Mutating a minibinder against a DNA repair methyltransferase

The target, methylated-DNA--protein-cysteine methyltransferase from Cellvibrionales: MTIHALAMESPLGKLQLVSEADYLIELNWEGAHKVLNSTARSEPVVLTTAAHELSQFFSGQRYEFSVPIKPKGTAFQLSVWRELQAIPWGMTCSYRDIAERLGKPTGSRAVGGAVGRNPIPVIIPCHRIVGASGALTGFSGGLQNKKILLECEGNRL

The starting binder, a 92-residue miniprotein: MSEEERDRATRESKGGRFSYRDLKRIVAKARRAERENVKRRFILSALKIAEFLGKKGVIDISKHLEAIRRAKAEEGDPEEHVDALEELIASQ

Backbone model:
């Protein structure tokens, strides 16, 4: 299957969206963009849809994403990412909350590892995981971007 | 039943994705929000949590179904919907 990429400007810097077979599979931060070999000049609908929805999200016009996603990972990673997708806009959770939902109440470190490996940040909302006291903890896009995302979702930081 | 007992019961139940504390937190955010679009979005998030908790029997939403329907449809003033959600919480 052909891999396509589209770069877009955002409040989080220049993002790279990556698709395969009509699914978004990655969202890469500035400085982590992949070099992809493509001889066809094409903009798959999934990429233009994702870019449009992200623009709406950053401008406060969108709260949920409809773009089809297919993140690649282990069964455990996929289960963690599904729980992240269930966190409503404007809500935050702790790593312990996610571990408990998965039936693994002592698994917070393993959950943290899976959260950090999220291939489609923003759309899979790993930024909604915070420390138990509400403290910002690590984020693959950096803590400034995490703050921007949480503030876009009505949180005062 | 205390808030902590409700939260524990929710977490111990199969599929305990949201807790009663989550509902109270998001409704408080809806009350504090100053921008109408932000307030409406917190209301929608609160409704998802309230309906989940109702299905799990953690709270009783049977006397609030019309208010919930109107809030989901965004029929009326956001302040009215926050009031209804706070009344739902107070009735528990």

The target site includes loop residues Gly60 to Glu64, Pro88 to Met91, Gly154 and Asn155, along with helical Glu83, Ala86, Glu100, Arg101, Cys152 and Glu153. The binder meets it with its second and third helices and a loop.

Every structure here, and every gain, loss or lack of change, is a computational estimate rather than a measurement. Each mutant is built on and compared with the working design, the best so far. All mutations are in the binder.

1. Q: What does R17G do in the binder's loop? A: Predicted binding is essentially unchanged, so Arg17 stays. Arginine forms a salt bridge with target Glu83, lies against Ala86 and makes a backbone hydrogen bond to Arg101, which glycine only grazes. New contacts may compensate: binder Phe18 reaches target Arg101, and binder Ile49 reaches target Met91.

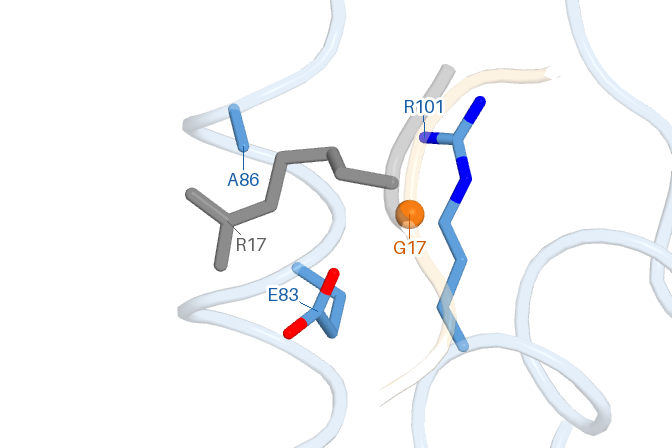
R17G near target Glu83, Ala86 and Arg101, with the old side chain gray, the new residue orange and the target blue. Throughout, dashed lines are the polar contacts of just the one model drawn; a bond that most other predictions lack is treated as absent in the text.

2. Q: How do V38I and R41Y fare together in helix 3? A: Predicted binding is stronger, and this becomes the working design. Val38 only brushes target Trp89 and Gly154, whereas Ile38 nestles against Tyr63 and Trp89. Tyr41 keeps arginine's contacts with those aromatics, adds target Glu64 and hydrogen-bonds to the Trp89 backbone. A ring plausibly suits this aromatic patch, but the pair cannot separate the credit.

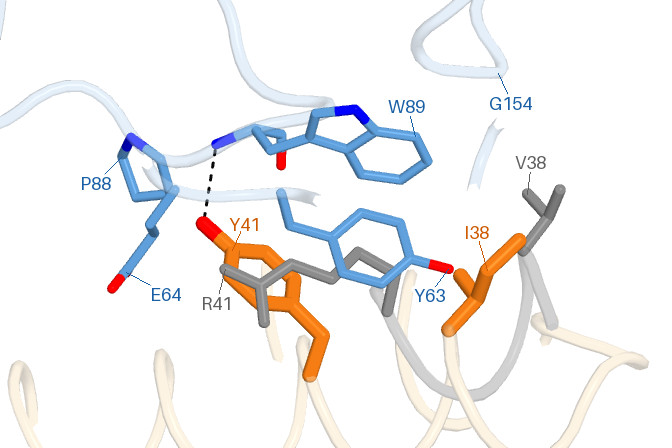
R41Y and V38I beside target Tyr63, Glu64, Pro88, Trp89 and Gly154.

3. Q: What about R17K in the loop with Y41A in helix 3? A: The pair is expected to reduce affinity and is dropped. Lys17 lacks the salt bridge to target Glu83. Ala41 still touches target Tyr63 and Trp89 but loses Glu64 and the hydrogen bond, and the binder shifts. Since glycine is tolerated at 17, losing the tyrosine is the likelier cause.

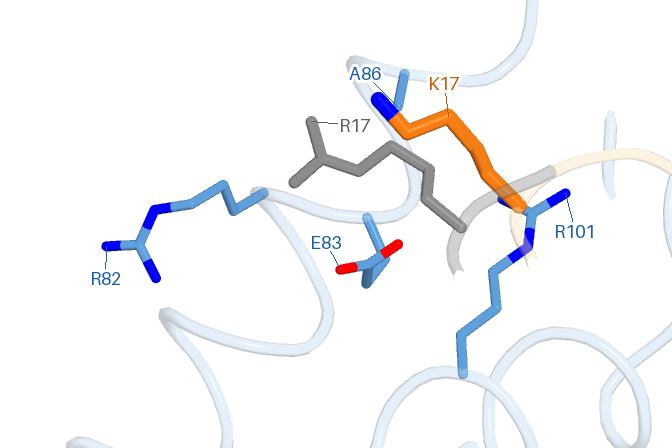
R17K near target Arg82, Glu83, Ala86 and Arg101.

4. Q: What follows from T10V in helix 1? A: Predicted binding is improved, and Val10 joins the working design. Neither residue consistently touches the target. Elsewhere, binder Tyr41 gains target Pro88, while binder Arg11 loses its salt bridge to target Glu100. The effect appears indirect, and the contacts do not settle its cause.

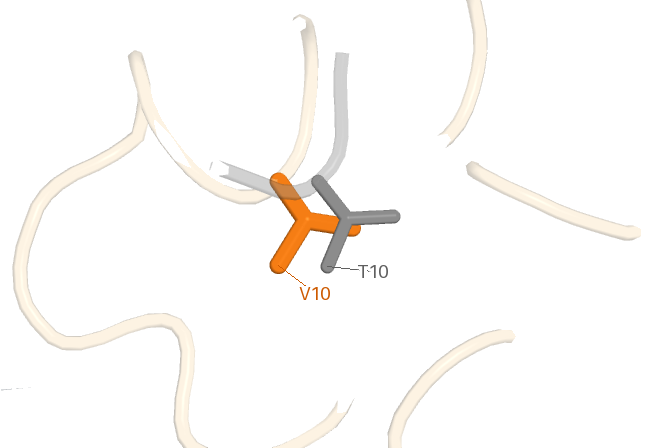
T10V, with no target residue close enough to draw.

5. Q: How does K14N in the loop combine with S45N in helix 3? A: Predicted binding is weaker, so neither is kept. Asn14 skims target Arg101, where lysine has no lasting contact, and Asn45 presses more closely than serine on target Pro88. Binder Arg11 leaves target Glu100. These small changes do not clearly explain the decline or single out either mutation.

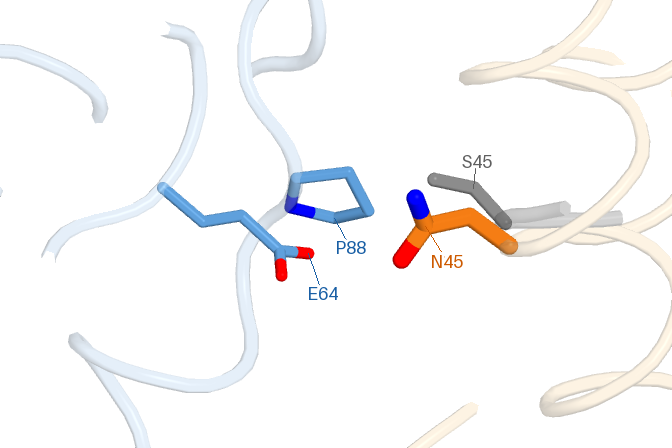
S45N beside target Glu64 and Pro88.

6. Q: What happens with I38W in helix 3? A: This is expected to reduce affinity, and Ile38 stays. Tryptophan keeps target Tyr63 and Trp89 and adds Gly154, but binder Tyr41 loses target Pro88. The bulky ring may disturb its neighbor's fit, so touching more of the target need not help.

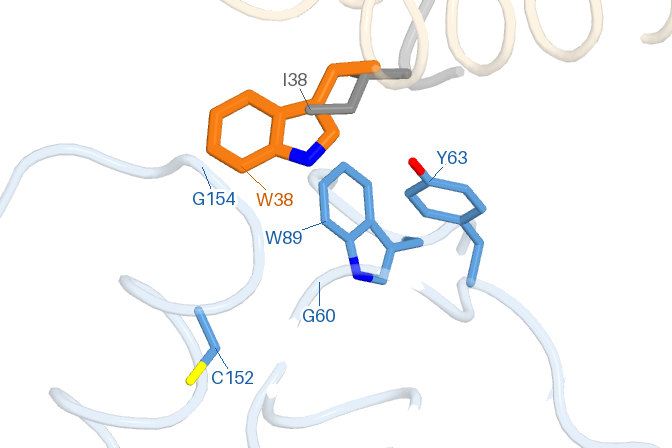
I38W among target Gly60, Tyr63, Trp89, Cys152 and Gly154.

7. Q: And I38V at the same position? A: Predicted binding is about the same, and the working design stands. Valine, like isoleucine, rests against target Tyr63 and Trp89. Because this reverses half of mutant 2 at no clear cost, R41Y probably supplies most of that gain.

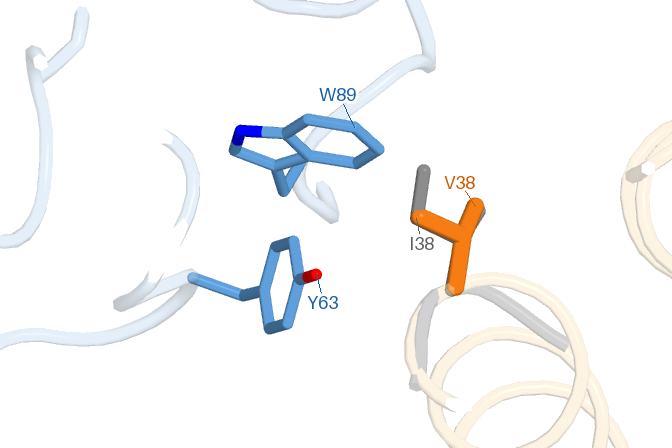
I38V beside target Tyr63 and Trp89.

8. Q: What comes of K14T in the loop plus Y41T in helix 3? A: Predicted binding is far weaker, and the pair is discarded. No reliable bound arrangement emerges. In the working design, Lys14 has no steady target contact, while Tyr41 spans target Tyr63, Glu64, Pro88 and Trp89. Losing that ring is the natural suspect, though it is not isolated here.

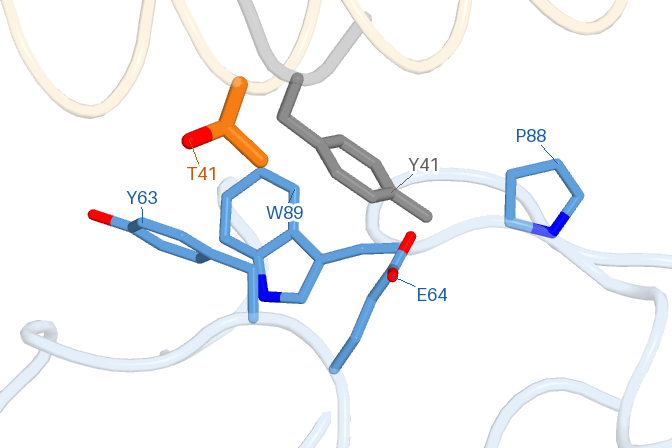
Y41T near target Tyr63, Glu64, Pro88 and Trp89.

9. Q: How does R25Y fare in helix 2? A: It is expected to reduce affinity sharply, so Arg25 remains. Arginine lies against target Met91, while the mutant has no trustworthy placement. A rigid ring may fit poorly where a flexible chain can adapt.

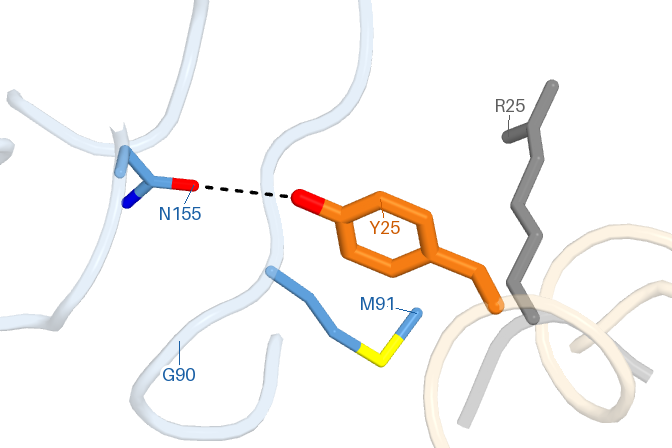
R25Y near target Gly90, Met91 and Asn155.

10. Q: What does D22S do in the same helix? A: Predicted binding is greatly reduced, and Asp22 is retained. Aspartate forms a salt bridge with target Arg101, which neutral serine cannot reproduce. That loss may contribute, but the mutant's position is too uncertain to show it.

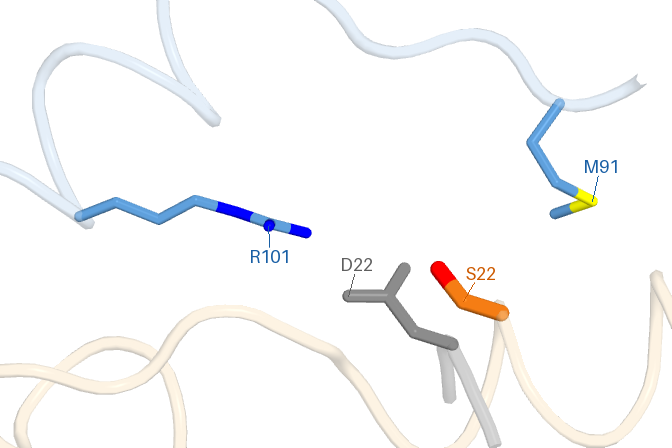
D22S near target Met91 and Arg101.

11. Q: What is the effect of R11L in helix 1? A: Predicted binding is much weaker, so Arg11 stays. Arginine leans on target Glu100, whereas leucine makes no steady contact. Binder Ile38 also loses target Tyr63, and binder Tyr41 loses target Pro88. A positive residue may suit the acidic neighbor, but the effect seems to extend across the interface.

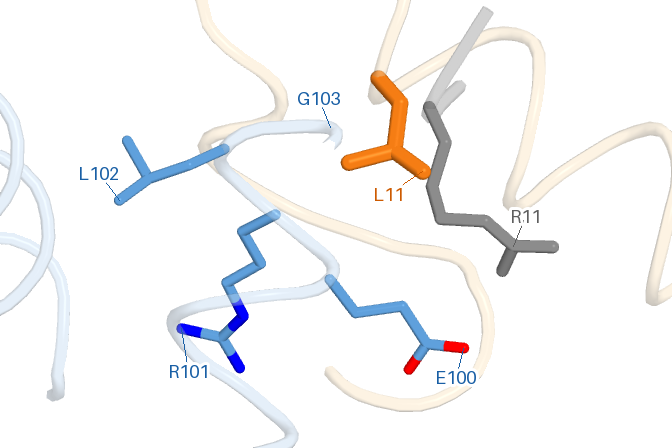
R11L near target Glu100, Arg101, Leu102 and Gly103, with the old binder laid onto the new pose.

12. Q: How about I26V in helix 2? A: A large fall in affinity is predicted, and the mutation is dropped. Isoleucine touches target Pro88 and Met91, but valine reaches only Met91. Binder Arg11 and Tyr41 also lose target Glu100 and Pro88, respectively. Even one carbon less may leave this hydrophobic spot underfilled.

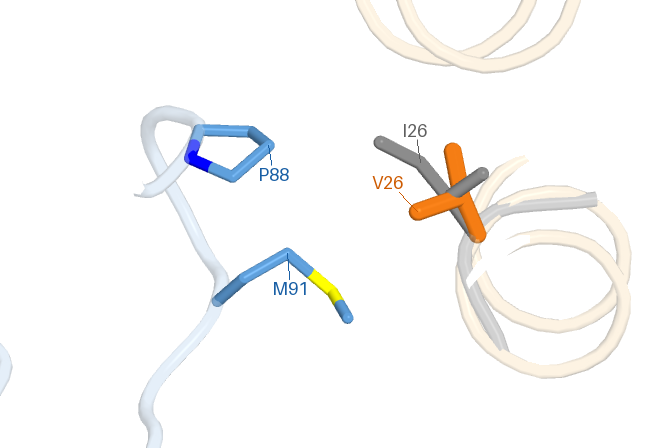
I26V beside target Pro88 and Met91.

13. Q: And I26S? A: Predicted binding is again far weaker, and Ile26 stays. The mutant cannot be placed with confidence. Small, polar serine presumably offers target Pro88 and Met91 too little nonpolar surface, consistent with the valine result.

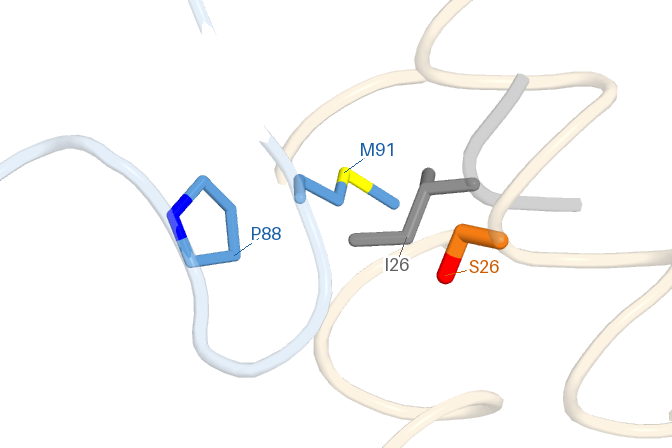
I26S beside target Pro88 and Met91.

14. Q: What happens with F42V in helix 3? A: It is expected to enhance affinity greatly and enters the working design. Phenylalanine contacts target Trp89 and Gly90, while valine touches only Trp89. The binder shifts, bringing its Phe18 onto target Pro88 and Met91 and its Asp22 onto Met91. The smaller side chain may permit better seating. The binder's Arg11, Asp22 and Arg25 give up target Glu100, Arg101 and Met91, respectively, so those contacts alone may not explain mutants 9 to 11.

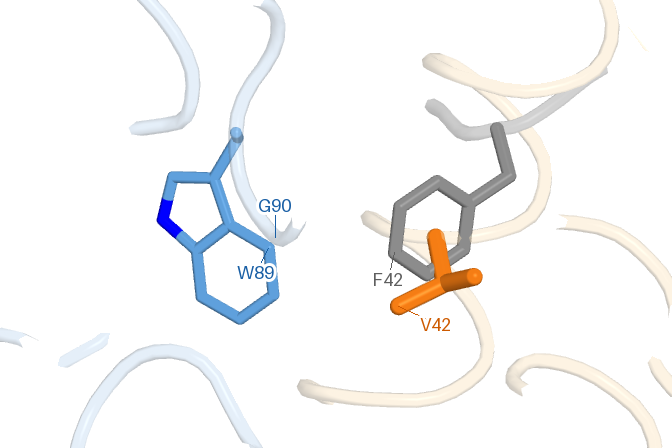
F42V beside target Trp89 and Gly90.

15. Q: What does R17I do in the loop? A: Predicted binding is reduced, and Arg17 is kept. Isoleucine touches target Ala86 and Arg101 but loses the Glu83 salt bridge and the backbone hydrogen bond. Glycine loses these without penalty in an earlier design, so the cost may reflect a stiff, branched residue in the loop, or the binder's new seating.

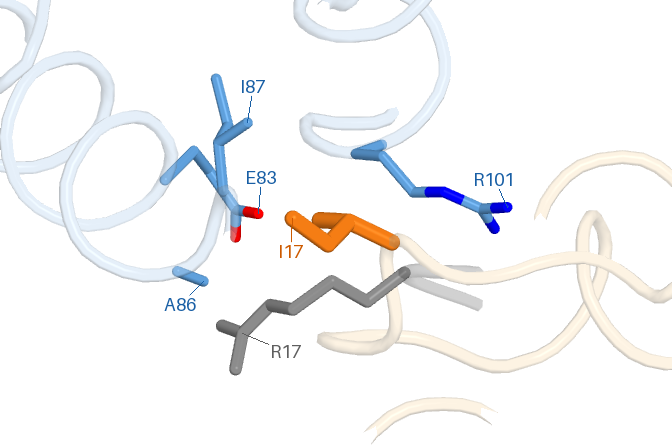
R17I near target Glu83, Ala86, Ile87 and Arg101.

16. Q: How does I38P fare in helix 3? A: Predicted binding is much weaker, so it is set aside. Ile38 now sits against target Trp89 and Gly154, while the proline mutant yields no dependable complex. Proline lacks a backbone NH and may distort the helix.

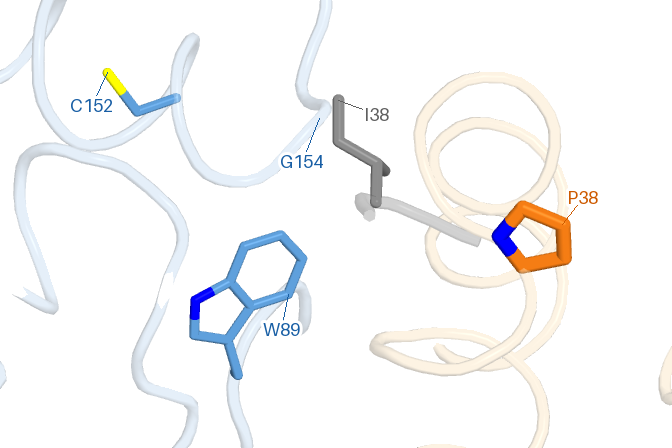
I38P near target Trp89, Cys152 and Gly154, with the mutant laid onto the earlier design's pose.

17. Q: What about I38L? A: It is expected to reduce affinity substantially, and Ile38 remains. Leucine keeps target Trp89 but trades Gly154 for Tyr63 as the binder shifts. Binder Phe18 leaves target Met91, and binder Lys29 moves its hydrogen bond from the target's Glu153 backbone to that of Gly154. Shape seems decisive, since isoleucine and the tolerated valine both branch next to the backbone, and leucine does not.

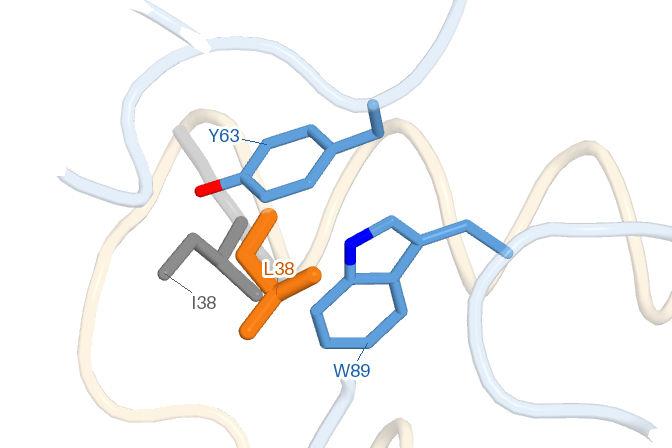
I38L beside target Tyr63 and Trp89, with the old binder laid onto the new pose.

The best design is mutant 14, carrying T10V, V38I, R41Y and F42V. Its interface is confidently modelled, and its predicted binding is far stronger than the starting binder's.

Its sequence: MSEEERDRAVRESKGGRFSYRDLKRIVAKARRAERENIKRYVILSALKIAEFLGKKGVIDISKHLEAIRRAKAEEGDPEEHVDALEELIASQ

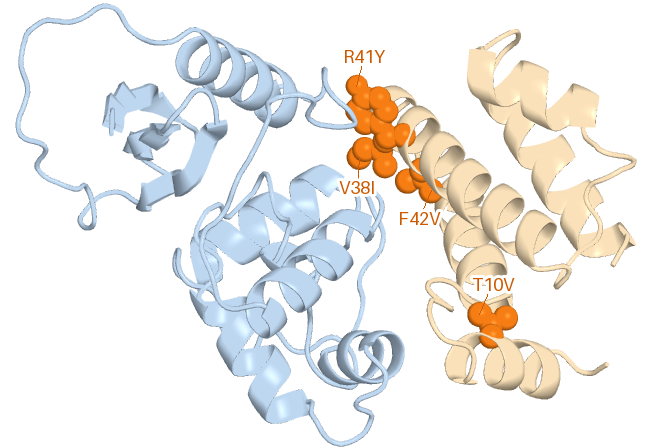
The final complex, with the target pale blue, the binder pale orange and side chains that differ from the start as orange spheres.

What does this target want? Against its Tyr63 and Trp89 patch, the predictions favor binder tyrosine at 41, isoleucine or valine at 38, and compact valine at 42. Tyr41 finishes hydrogen-bonded to the target's Gly60 and Arg62 backbones. Around target Met91, they favor keeping binder Ile26 and Asp22, with Phe18 alongside.

Polar binder residues complete the modelled interface. Arg17 pairs with target Glu83, and Lys48 with target Glu64. Lys29 hydrogen-bonds to target Gly90, Glu153 and Asn155, and Ser45 to target Tyr63 and Trp89. Of these, only position 17 is varied alone.

The predictions also favor binder Val10, Arg11 and Arg25, for less clear reasons. They disfavor shrinking 26, placing tryptophan, leucine or proline at 38, and placing isoleucine at 17. Small residues at 41 also look unfavorable, though they appear only in paired mutations.